Engineer: The target is UDP-N-acetylglucosamine transferase subunit ALG13 from Diacronema lutheri.

Target sequence: MADGGLVFVTVGTTQFDELVAALLRPPALDALARLGFRRLRIQHGRGAPPGGVPAACALRVESYAFKPSLAADMDEAALVISHAGSGSILEALGRQKPLLVVVNEALMDNHQAELADELGARGHLVATRCSGLRRVLDEWDAQREFRPLPDAQPLPFCAHVDALLGIGSDTREEAR

Starting binder: HRRRGDRPVRLRLRVRARVGGVETVRVATFILRTQAEKRAFLEAPVQLVENANALGIEELDIEVEVLP

Analyst: Every structure and every effect on binding here comes from computation, not experiment.

Engineer: Is binding lost with the binder mutations R26Q/V46Q?

Analyst: Yes, predicted binding declines. R26, on strand 2, forms a salt bridge with target D162, while V46, on the helix, rests against target L115, E118 and R122. The variant has no reliable pose, but losing a charge or a hydrophobic contact could explain the decline. The starting design remains the template.

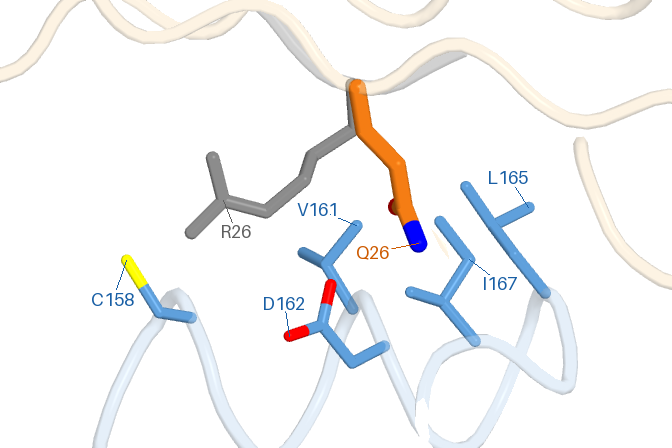
R26Q overlaid on the earlier pose near target V161 and D162, with the old side chain gray, the new one orange and target residues blue. Here and below, any dashes link polar atoms that lie close in one sampled model; the description keeps to bonds found in a majority of the models.

Engineer: Can E37T/V66I be regarded as beneficial for engaging the target?

Analyst: No, it is predicted to be inconsequential. Helix position 37 makes no lasting contact with either side chain. On strand 3, V66 lies against target D109, which isoleucine only grazes. The template stays.

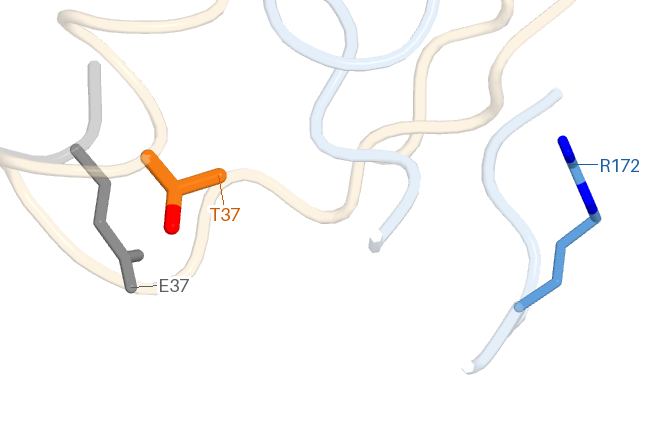
E37T, shown with target R172.

Engineer: Does T24S/A44L/V64E make this a better binder?

Analyst: Yes, in the prediction it does. Position 24, on strand 2, keeps its contact with target F157. On the helix, A44 hardly reaches target L164 and L165, whereas leucine packs against both. On strand 3, E64 replaces valine's packing with a hydrogen bond to target H111, although it approaches the like-charged target D109. Added hydrophobic contact and the hydrogen bond may both help, but neither is isolated. All three mutations enter the template.

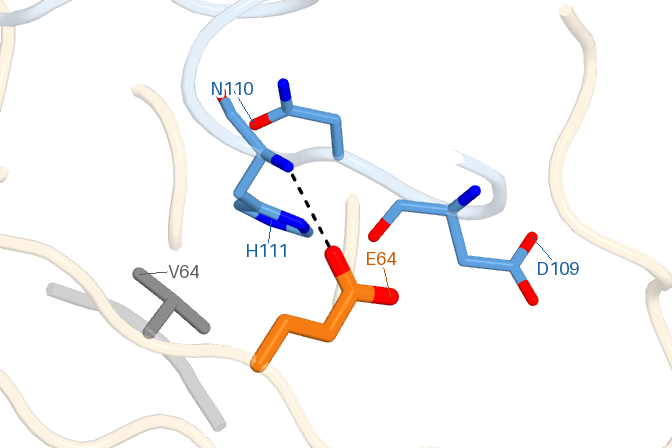
V64E beside target D109 and H111.

Engineer: Does H1R/R3L/E50N sacrifice binding strength?

Analyst: Yes, predicted strength falls sharply. Loop positions 1 and 3 have no steady contacts, but helix residue E50 forms salt bridges with target R122 and R147 and a hydrogen bond with target H124. Shorter, neutral asparagine cannot keep those bridges, which is the likeliest cause, though the variant cannot be placed confidently. The template is unchanged.

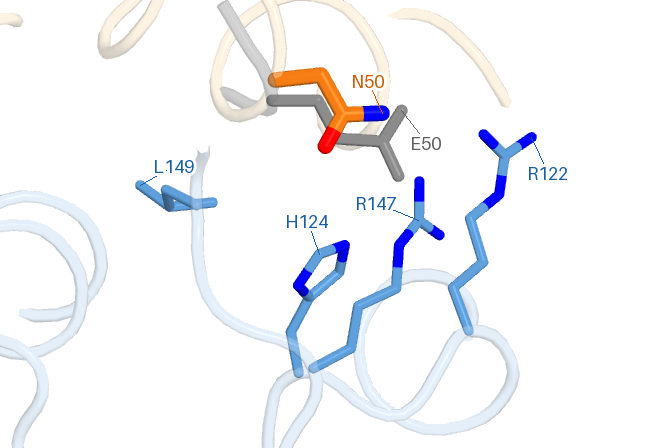
E50N overlaid on the earlier pose near target R122, H124 and R147.

Engineer: Would you expect H1M/V19L/N53S to help the binder engage?

Analyst: No, I expect it to hinder engagement severely. Neither H1 nor V19, on strand 1, steadily touches the target in the template. Helix residue N53 hydrogen-bonds to the backbone of target P150 and contacts target A152. Serine may be too short for that, but no dependable pose confirms it. These mutations are dropped.

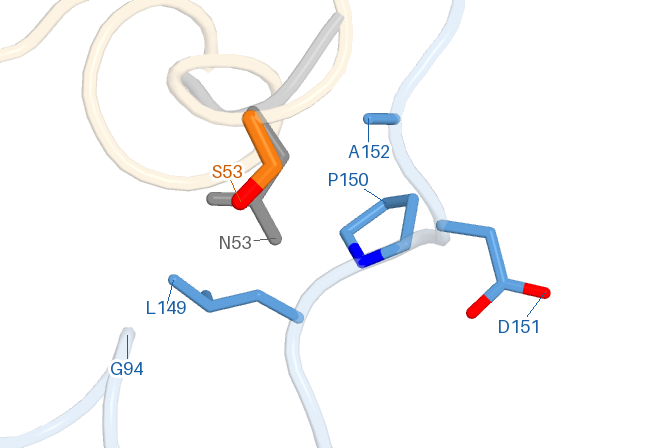
N53S near target P150 and A152.

Engineer: Following L44K/P45M, how does the binder compare with the template?

Analyst: It is predicted to bind better. K44 gives up target L165 but still lies against target L164 and hydrogen-bonds to its backbone. M45 contacts target L115, as proline does. Replacing proline may suit the helix, though the two mutations cannot be credited separately. This becomes the template.

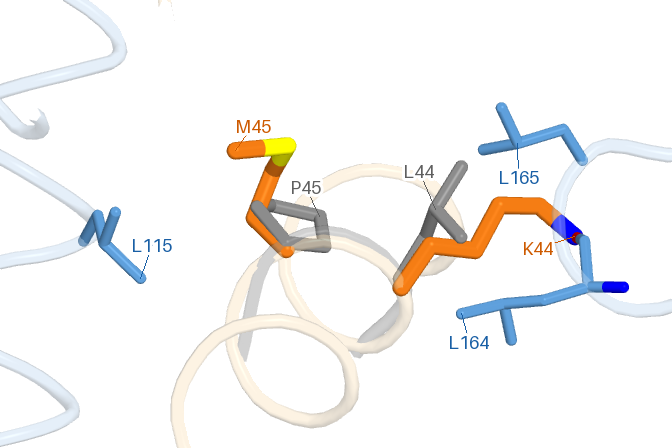
L44K/P45M with target L115, L164 and L165.

Engineer: Is binding lost with L55F/L60F/V66T?

Analyst: No, predicted binding is preserved. On the helix, F55 keeps target L155 and H160 but loses target F157. On strand 3, F60 retains the backbone hydrogen bond to target S86 and adds packing with target L90 and L115, while T66 makes no steady contact. Gains and losses may cancel, and the template stays.

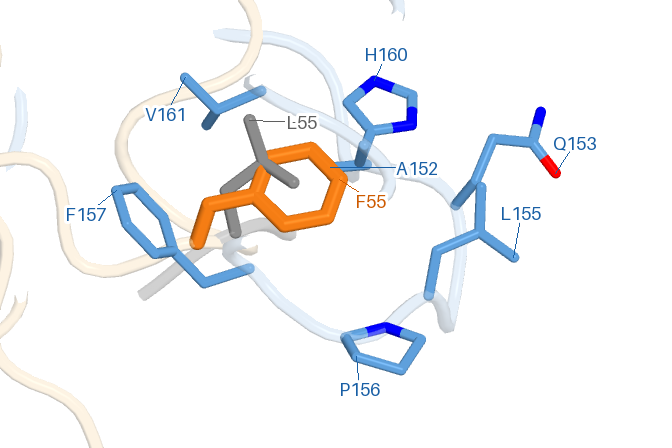
L55F among target L155, F157 and H160.

Engineer: Can V9N/V49W be regarded as beneficial?

Analyst: No, it is predicted to be strongly detrimental. V9, on strand 1, only brushes target H111, whereas helix residue V49 sits against target L119. Tryptophan may be too bulky for that hydrophobic spot, although no trustworthy pose emerges and V9N could contribute. Neither is kept.

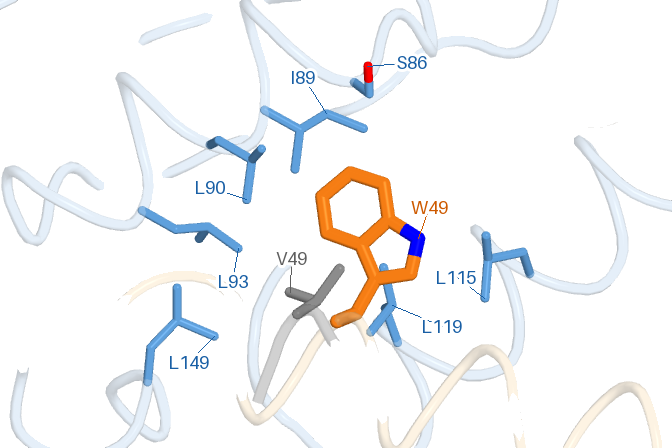
V49W among target L90, L115 and L119.

Engineer: Does A17M/V27W/E64L make this a better binder?

Analyst: No, a far worse one by prediction. A17, on strand 1, touches target F157, and V27, on strand 2, has no steady partner. E64 now hydrogen-bonds to the backbone of target H111. Methionine might crowd the phenylalanine, and leucine's side chain cannot hydrogen-bond, but without a reliable pose the cause stays open. The template holds.

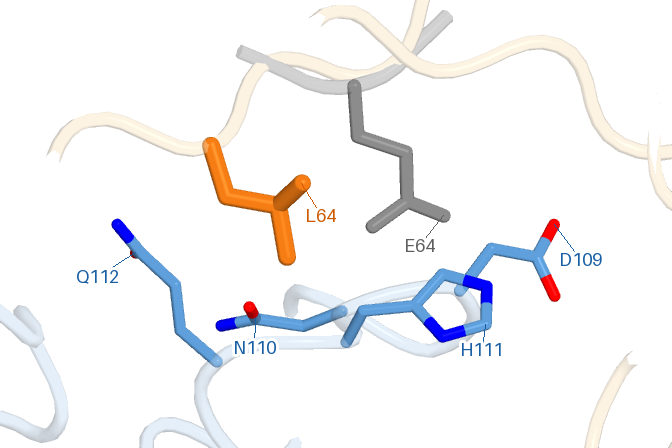
E64L overlaid on the earlier pose near target D109 and H111.

Engineer: Does V9L/F30R sacrifice binding strength?

Analyst: Yes, computed strength is sacrificed. L9 reaches target H111 more fully than valine does. On strand 2, R30 exchanges phenylalanine's packing against target L165 for a hydrogen bond to that residue's backbone. The lost hydrophobic contact may outweigh both gains. The pair is left out.

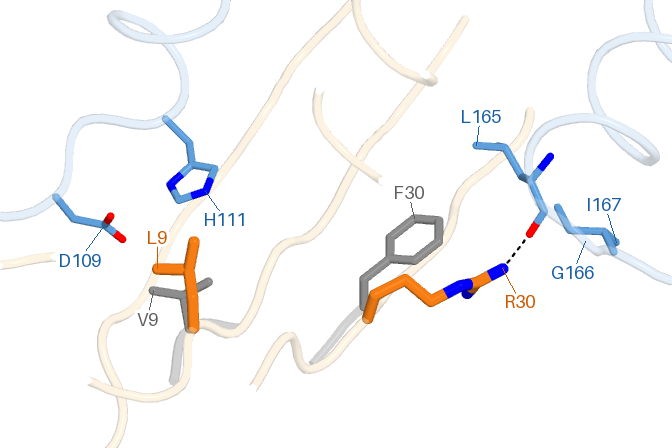
V9L/F30R with target H111 and L165.

Engineer: Would you expect N53V/A54E to help engagement?

Analyst: No, it is expected to hinder it. V53 touches target L149 but loses the hydrogen bond to target P150. Next along the helix, E54 still contacts target L155, but alanine's backbone-to-backbone bond with it is gone, as is contact with target A152. Losing both bonds plausibly loosens the hold on this target loop. The template stays.

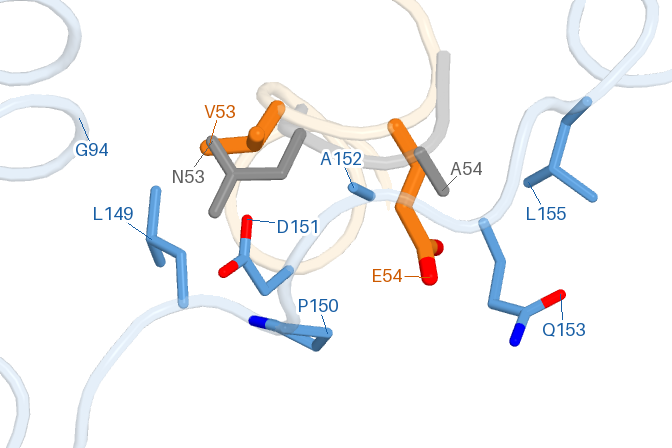
N53V/A54E along target L149, P150, A152 and L155.

Engineer: Following E43Q/Q47N/E64I, how does the binder compare with the template?

Analyst: It is predicted to bind far worse. On the helix, E43 forms a salt bridge with target R122, and Q47 leans on target L164. The mutations neutralize the first, shorten the second and remove the group through which E64 bonds to target H111. Any of these could matter, and the variant's placement is uncertain. None is carried forward.

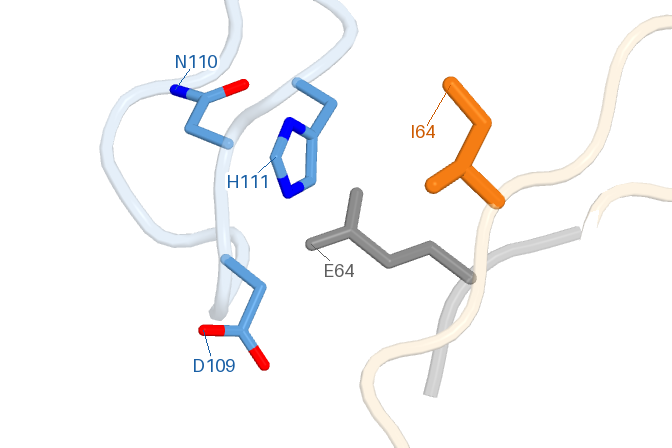
E64I near target D109 and H111.

Engineer: Is binding lost with K44L/M45L?

Analyst: No, predicted binding is gained. L44 gives up lysine's hydrogen bond but again covers both target L164 and L165, and L45 keeps contact with target L115. Since this restores an earlier template except for leucine replacing P45, leucine appears to suit position 45 better than proline, perhaps by combining hydrophobic packing with a preference for helices. This is the new template.

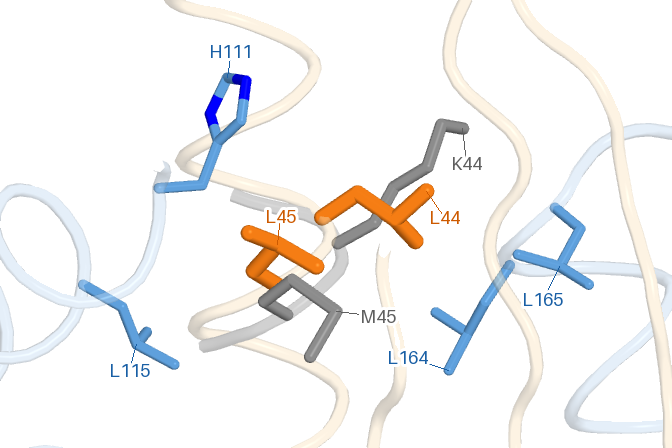
K44L/M45L with target L115, L164 and L165.

Engineer: Can V25M/E58Y be regarded as beneficial?

Analyst: No, it is inconsequential in the prediction. Before and after, position 25 on strand 2 only skims target F157, and position 58 on strand 3 only skims target G87 and L90. Both seem peripheral, and the template is unchanged.

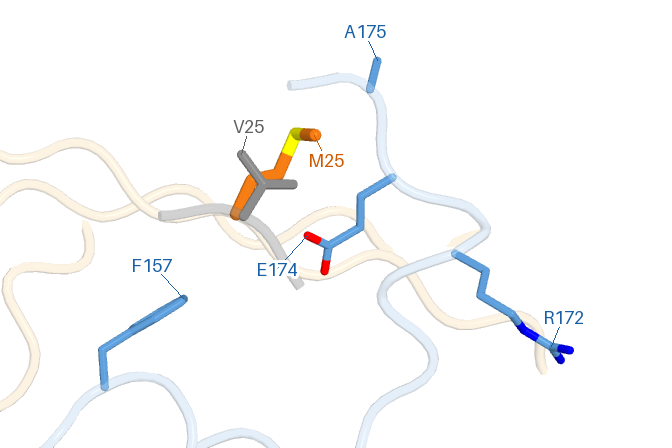
V25M near target F157, R172 and E174.

Engineer: Does V27R/V46M make this a better binder?

Analyst: No, it is predicted to be a worse one. Position 27 scarcely meets the target either way. M46 keeps target E118 and R122 and adds target L115 and L119, but binder V49 loses target L115 and binder F41 loses target H111. The longer side chain may displace its neighbors, though V27R is not excluded. Neither mutation is kept.

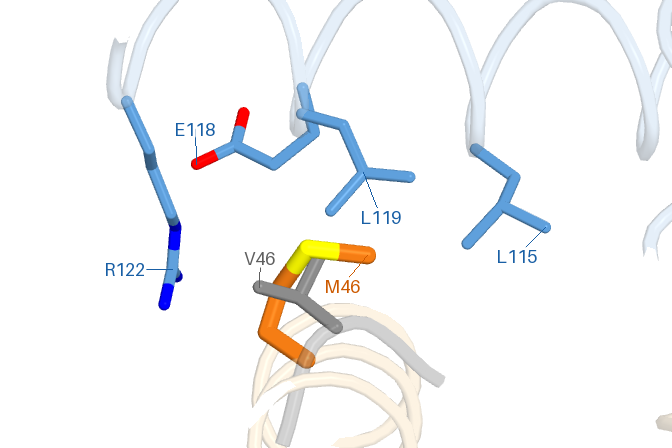
V46M among target L115, E118, L119 and R122.

Engineer: Which design comes out best overall?

Analyst: The one carrying T24S/A44L/P45L/V64E. It is predicted to bind far better than the start, with a confidently modelled interface.

Final sequence: HRRRGDRPVRLRLRVRARVGGVESVRVATFILRTQAEKRAFLELLVQLVENANALGIEELDIEEEVLP

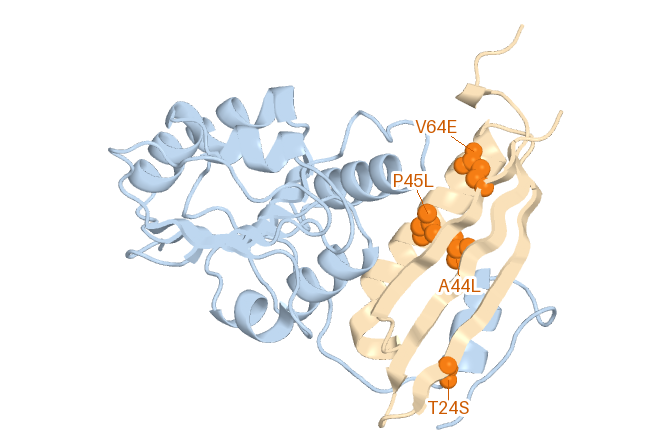
The final complex, with the target pale blue, the binder pale orange and side chains that differ from the start as orange spheres.

Engineer: What does this target want from a binder?

Analyst: The predictions favor a helix combining hydrophobic packing with polar anchors. Binder leucines at 44 and 45 meet target L164, L165 and L115, with compact valines at 46 and 49. Binder E43 and E50 pair with target R122, and E50 also with target R147. Binder N53 and A54 hydrogen-bond to the target backbone at P150 and L155. On the strands, the favored design has small residues at 17 and 24 against target F157, R26 opposite target D162, and E64 bonding to target H111.

The predictions disfavor variants that neutralize those salt bridges, enlarge 46 or 49, lose the bonds to the target loop, put arginine at 30 or make 64 hydrophobic again. Every trial combines mutations, so these preferences at single positions remain inferences.